# Nanobody variants against a secreted protein from Pseudomonadota

Target, a secreted protein from Pseudomonadota: MTMMVKDPGTRIDFEIDWAAAYPDGQAIVASAWAVVPDEEGGLSIAGSAHDLTQATVTLATGVAGHVYRVTNRVTMSDGQIDERSVAVRVEER

Starting nanobody, numbered sequentially along its chain: EVQLVESGGGLVQAGESLRLSCAASGSISRFDFLGWYRQPPGKQREGVAAILPFGIKAYAESVKGRFAISKANAKNTVYLQMNSLRPEDTAVYYCKVALDGEEYWGQGTQVTVSS

Structure prediction before any mutation:
């Protein structure tokens, strides 16, 4: 899995375009984000949003040298539940 | 081995747009990272935007909403559309591609935004 690298003091926005995986036009009706591990000072969700086709998250903080799995879980208009994950490594620059 | 050549940089006024191109000597579809970095004068190189697998894009918060990364696999080219440019966007912009941590960098293209 490709790993994204982040400084503790910066913010990174991720966009996931779910429309490409759903060519029949299913829409996002629910979107949730999770970060694992959940630890003090760890990578945190500073904000999130979605529209019919995209889900976005703003990530902040994180302990230097730690790797986090960031997962978007969506419920689609046809009732399907789907997930995608990104690995984020926090490093001092 | 792949070679990357950036183009499209230049001098522009604040509020204007530029489109950077990164032409690869081989297929870009095999890479698991396609991205742009920049180095402002006197500062360390910083990430700007990336295309990741599975329809994922990442942006530095400072450029979100103004910059858009894209690619054309048929042309082996990665693009950075830069709108609403500000003087603080002045930097040398570098293209990077990677597969399993093996990185390839371009030579850089200068972008200068005057007020």
């Amino acid at each position: 899995m490709t790993m994204m690298v982040k400084d503790p003091g910066t913010r990174i926005d991720f966009e996931i375009d779910w429309a490409a995986a759903y060519p029949d036009g299913q829409a996002i009706v629910a979107s949730a984000w999770a970060v694992v591990p959940d630890e003090e000072g760890g990578l945190s969700i500073a904000g999130s949003a979605h529209d019919l086709t995209q889900a976005t998250v703003t990530l902040a903080t994180g302990v230097a040298g730690h790797v986090y799995r960031v997962t978007n879980r969506v419920t689609m208009s046809d009732g399907q539940i789907d997930e995608r994950s990104v690995a984020v490594r926090v490093e001092e620059r | 081995e792949v070679q990357l050549v950036e183009s499209g940089g230049g001098l522009v006024q604040a509020g204007e747009s530029l489109r950077l191109s990164c032409a690869a000597s081989g297929s870009i579809s095999r890479f698991d990272f396609l991205g742009w970095y920049r180095q402002p004068p006197g500062k360390q190189r910083e990430g700007v935007a990336a295309i990741l697998p599975f329809g994922i894009k990442a942006y530095a918060e400072s450029v979100k909403g103004r910059f858009a990364i894209s690619k054309a696999n048929a042309k082996n080219t990665v693009y950075l559309q830069m709108n609403s440019l500000r003087p603080e966007d002045t930097a040398v912009y570098y293209c990077k591609v990677a597969l399993d941590g093996e990185e390839y960098w371009g030579q850089g293209t200068q972008v200068t935004v005057s007020s």

All structures and binding outcomes here are computational predictions, not measurements.

## 1. Positions 56 and 58

I'd call I56->R with A58->W a loser for predicted binding. In the parent sequence, these CDR2 residues meet hydrophobic target side chains: I56 touches I16 and V86, and A58 touches M4 and F14. The variant has no reliable binding pose, possibly because this patch cannot accommodate the charge, the bulk or both.

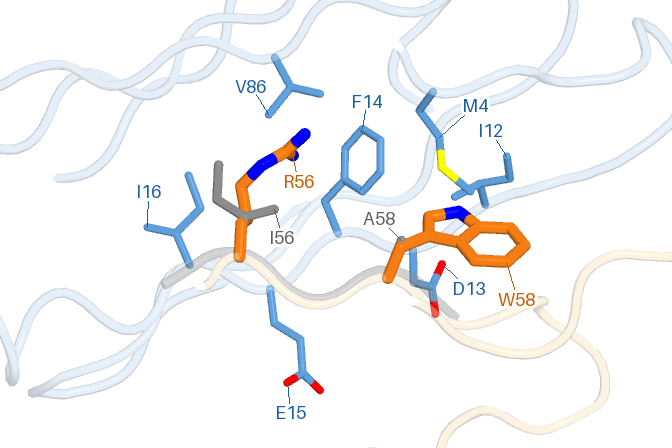
I56->R and A58->W overlaid on the earlier pose, with old side chains gray, new ones orange, and target residues including M4, F14, I16 and V86 blue. Only one of the repeated predictions is pictured each time, with dashes for its possible hydrogen bonds; a bond that most other predictions lack is treated as absent in the text.

## 2. Positions 55 and 59

Relative to the parent sequence, G55->Y with Y59->R greatly strengthens the predicted association. Both CDR2 positions keep their backbone hydrogen bonds, to target D17 and D13 respectively. Y55 adds packing against target D17, A20 and A21, where glycine had no side chain to offer. R59 replaces tyrosine's packing on target E15 with a salt bridge. Either gain could matter, and both mutations carry forward.

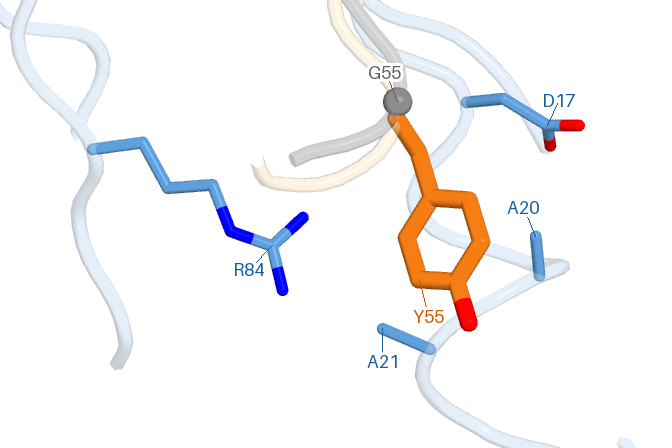
G55->Y beside target D17, A20 and A21.

## 3. Positions 52 and 101

For L52->Y with G101->L, the computed effect on binding is unfavorable. L52 in CDR2 rests against target M4, F14 and V86. Tyrosine hydrogen-bonds to the M4 backbone but keeps only the F14 packing, and binder A50 also loses M4. The new bond probably fails to repay the lost hydrophobic contact. Position 101, in CDR3, has no lasting target contact as either residue.

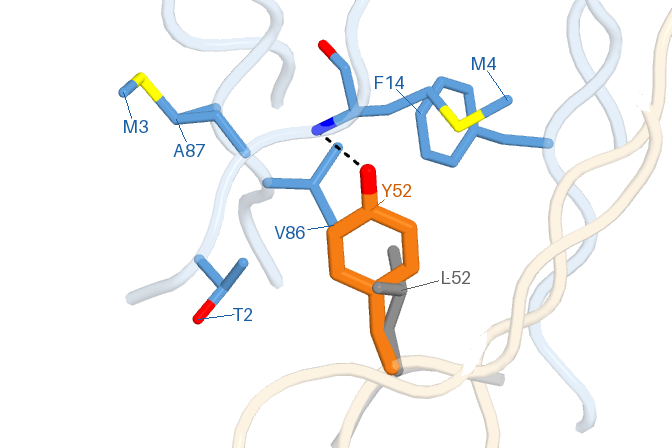
L52->Y near target M4, F14 and V86.

## 4. Positions 54 and 99

For the F54->I, L99->E variant, predicted affinity falls sharply. I54 still leans on target R84 but lacks the backbone hydrogen bond F54 made to it, and binder L52 loses target M4. Isoleucine branches close to the backbone and may strain CDR2. Position 99 makes no consistent target contact before or after, though its new charge could act indirectly.

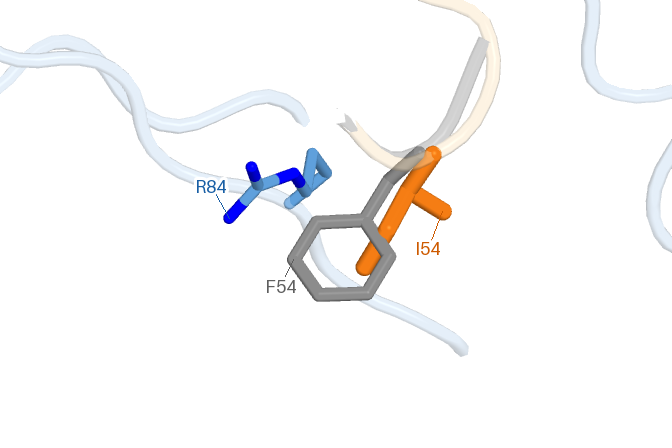
F54->I beside target R84.

## 5. Positions 33 and 54

F33->Y with F54->L, placed in the parent sequence, shifts modelled binding favorably. Y33 in CDR1 sits against target M4 as phenylalanine did, and L54 preserves both the packing and the backbone hydrogen bond with target R84. These unchanged contacts do not explain the gain. Both mutations carry forward.

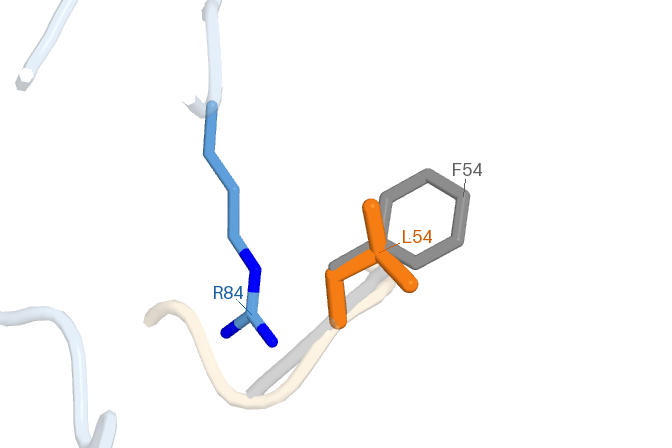
F54->L beside target R84.

## 6. Positions 54 and 55

I'd call L54->G with Y55->S a loser for computed binding. The backbone hydrogen bonds to target R84 and D17 survive. However, glycine gives up the packing on R84, and serine touches D17 without reaching target A20 or A21. Side-chain coverage here appears to add something that backbone bonds alone cannot supply.

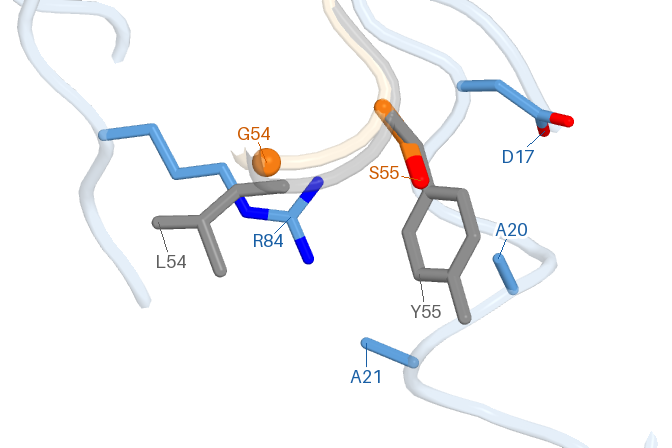
L54->G and Y55->S near target D17, A20, A21 and R84.

## 7. Positions 55 and 59

Against the parent sequence, Y55->V with R59->F greatly weakens the predicted association. The variant settles into no dependable pose. Valine is probably too short to replace tyrosine on target A20 and A21, and phenylalanine cannot form a salt bridge with target E15. The starting design had a pose with neither feature, so valine's branching near the backbone may also matter.

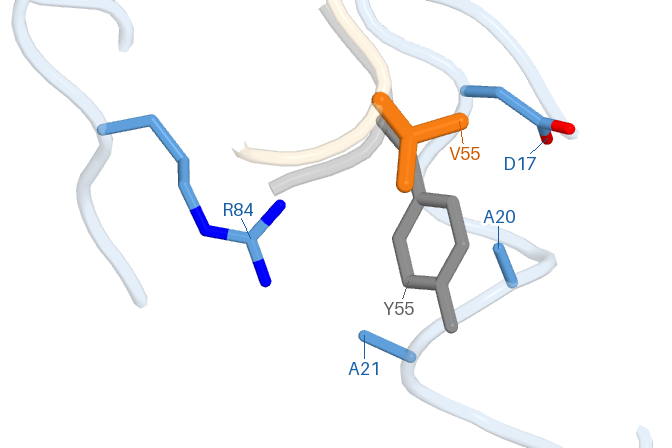
Y55->V near target D17, A20 and A21.

## 8. Positions 54 and 55

For L54->G with Y55->D, the predicted effect on binding is strongly unfavorable. Both backbone hydrogen bonds persist, but packing on target R84, D17, A20 and A21 disappears, and binder Y33 loses target M4. This differs from variant 6 only at position 55, so aspartate fares worse than serine, plausibly because target D17 repels it.

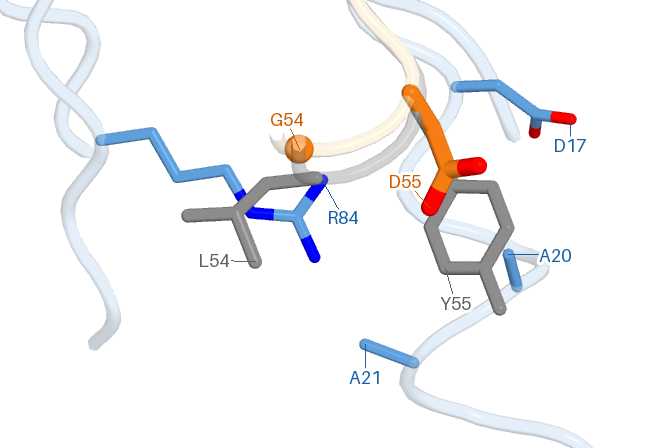
L54->G and Y55->D near target D17, A20, A21 and R84.

## 9. Positions 33 and 59

For the Y33->V, R59->E variant, modelled affinity drops steeply. No convincing pose emerges. Glutamate puts a negative charge where arginine paired with target E15, next to the equally acidic D13, so repulsion is a likely cause. Shortening residue 33 may also cost its contact with target M4.

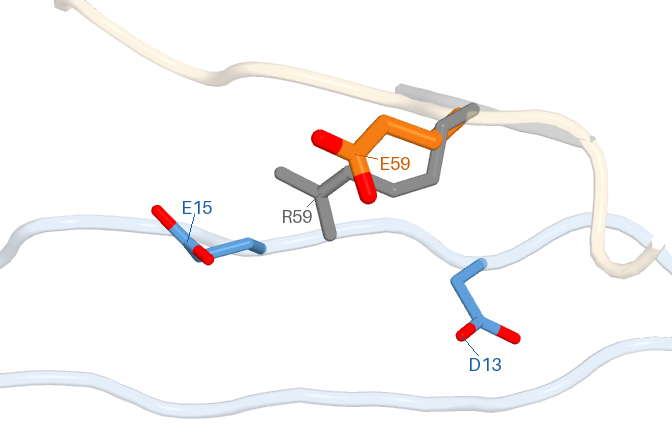
R59->E overlaid on the earlier pose, with target D13 and E15.

## 10. Positions 52 and 58

L52->Y with A58->K moves predicted binding far in the unfavorable direction. The parent sequence has L52 against target F14 and V86, and A58 against M4 and F14, whereas the variant's placement is uncertain. Y52 kept a pose in variant 3, on an earlier parent sequence, which casts suspicion on the long, charged lysine in alanine's hydrophobic spot.

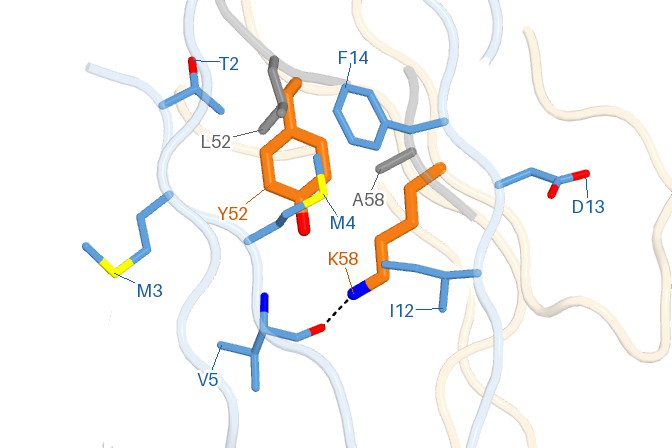
L52->Y and A58->K near target M4 and F14.

## 11. Positions 55 and 59

I'd call Y55->I with R59->K a heavy loser for predicted binding. There is no trustworthy pose to inspect. Isoleucine, branched like valine, may substitute poorly for the ring on target D17, A20 and A21. Lysine keeps the positive charge but may not reproduce arginine's geometry at target E15. The two effects cannot be separated.

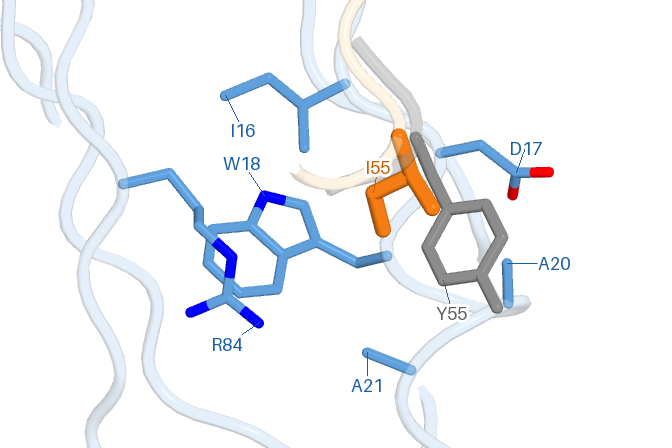
Y55->I near target D17, A20 and A21.

## 12. Positions 33 and 50

Relative to the parent sequence, Y33->L with A50->W strengthens the computed association. Leucine maintains the contact with target M4. In CDR2, tryptophan covers M4 as alanine did and also reaches target I12, plausibly burying more hydrophobic surface. Binder K57 gains packing on target E15, and R59 on target D13. Both mutations carry forward, with their individual shares unknown.

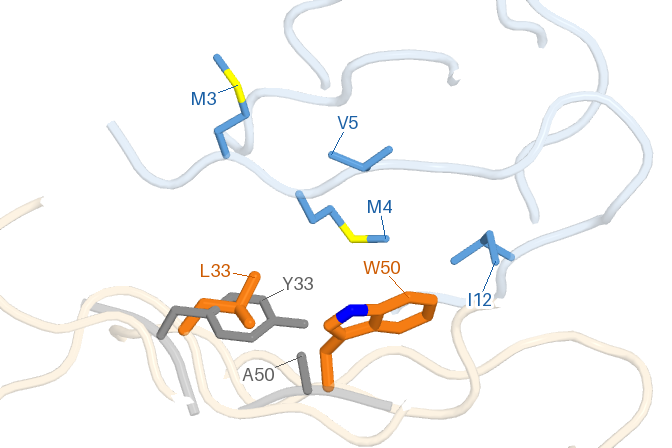
Y33->L and A50->W near target M4 and I12.

## 13. Positions 56 and 59

For I56->T with R59->K, the modelled effect on binding is strongly unfavorable. In the parent sequence, I56 lies against target I16 and V86, and R59 now forms salt bridges with both target D13 and E15. The variant yields no credible pose. Threonine brings a hydroxyl to a nonpolar patch, and lysine lacks arginine's broad, multi-pronged charged tip. Either could be responsible.

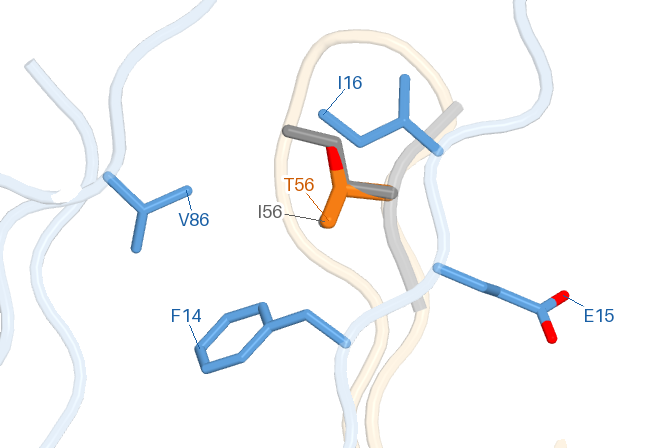
I56->T overlaid on the earlier pose, with target F14, I16 and V86.

## 14. Positions 54 and 56

For the L54->M, I56->V variant, predicted affinity stays about level. Methionine retains leucine's packing and backbone hydrogen bond with target R84. Valine keeps target I16 and trades V86 for F14 and R84. These conservative hydrophobic swaps seem tolerated together, but the parent sequence is retained.

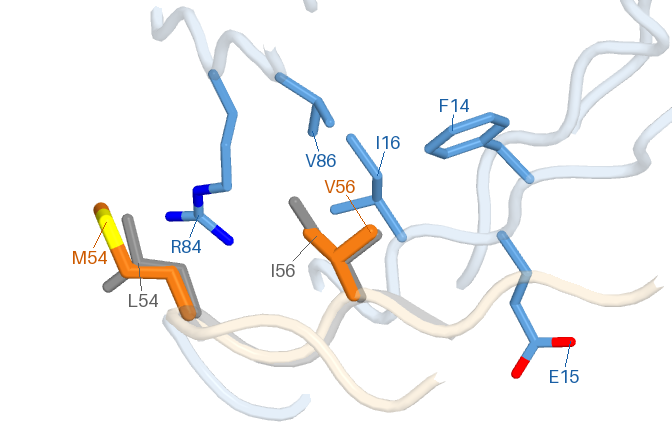
L54->M and I56->V near target F14, I16, R84 and V86.

## 15. Positions 32 and 59

D32->S with R59->Q shifts computed binding unfavorably. In CDR1, S32 makes a backbone hydrogen bond to target T2, which D32 only grazed. Q59 keeps the backbone bond to target D13 but loses the packing and salt bridges with D13 and E15. Binder framework residue E61 also loses its salt bridge to target R11 and sits near the like-charged D13. The electrostatic losses probably outweigh the added bond.

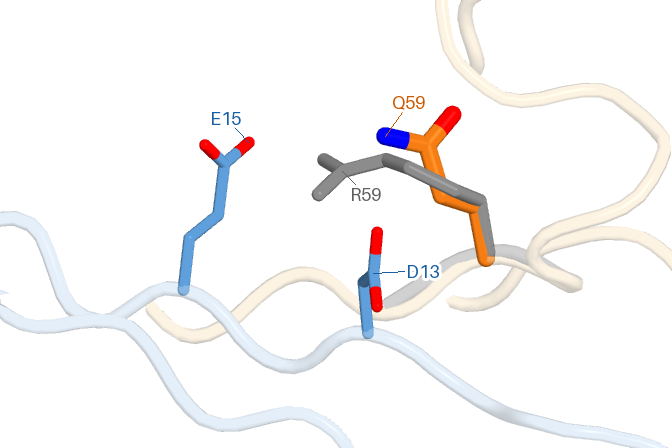
R59->Q beside target D13 and E15.

## 16. Positions 55 and 56

I'd call Y55->Q with I56->V a loser for predicted binding. Glutamine keeps the backbone bond and touches target D17 and A20, but misses A21. V56 holds target I16 and V86 and adds F14, while binder K57 loses its packing on target E15. Since valine appears tolerated in variant 14, losing the tyrosine ring is the likelier cause.

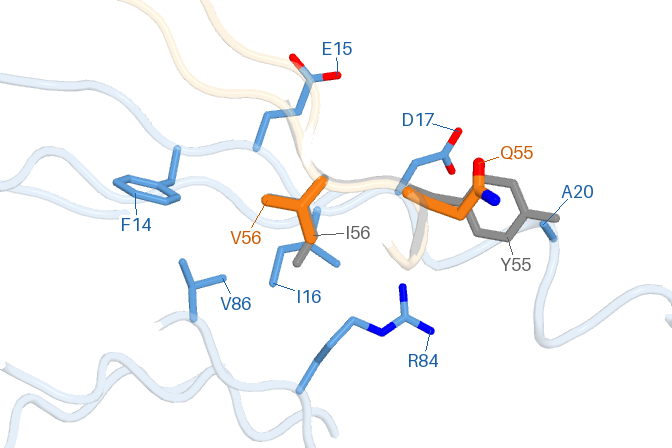
Y55->Q and I56->V near target I16, D17, A20 and V86.

## What this target wants from a binder

Variant 12 is the best design, with a confidently modelled interface and far better predicted binding than the start. It carries F33->L, A50->W, F54->L, G55->Y and Y59->R.

Final sequence: EVQLVESGGGLVQAGESLRLSCAASGSISRFDLLGWYRQPPGKQREGVAWILPLYIKARAESVKGRFAISKANAKNTVYLQMNSLRPEDTAVYYCKVALDGEEYWGQGTQVTVSS

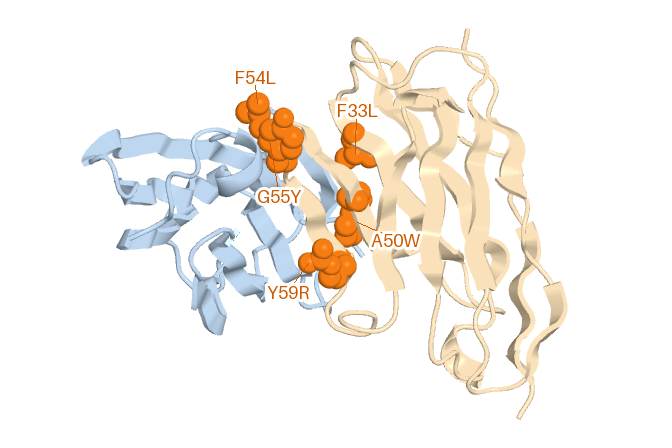
The final complex, with the target pale blue, the binder pale orange and side chains that differ from the start as orange spheres.

The predictions favor an interface carried by CDR2, whose backbone at positions 55, 57 and 59 pairs with the target strand at D17, E15 and D13. Along it, they favor tyrosine at 55 to reach the helical target residues A20 and A21, and arginine at 59 to engage target D13 and E15. Binder E61 and K64 add salt bridges to target R11 and D13, respectively.

On the target's hydrophobic patch of M4, I12, F14, I16 and V86, the predictions favor nonpolar binder side chains of suitable size: leucine at 33 and 52, tryptophan at 50, isoleucine or valine at 56, and a small alanine at 58. Leucine or methionine at 54 suits target R84.

They disfavor acidic residues facing the target's acidic strand, replacing Y55 or R59 (even with lysine at 59), polar residues at 56, bulk at 58, tyrosine at 52, and glycine or isoleucine at 54. Because the mutations come in pairs, most of these single-position preferences remain inferences.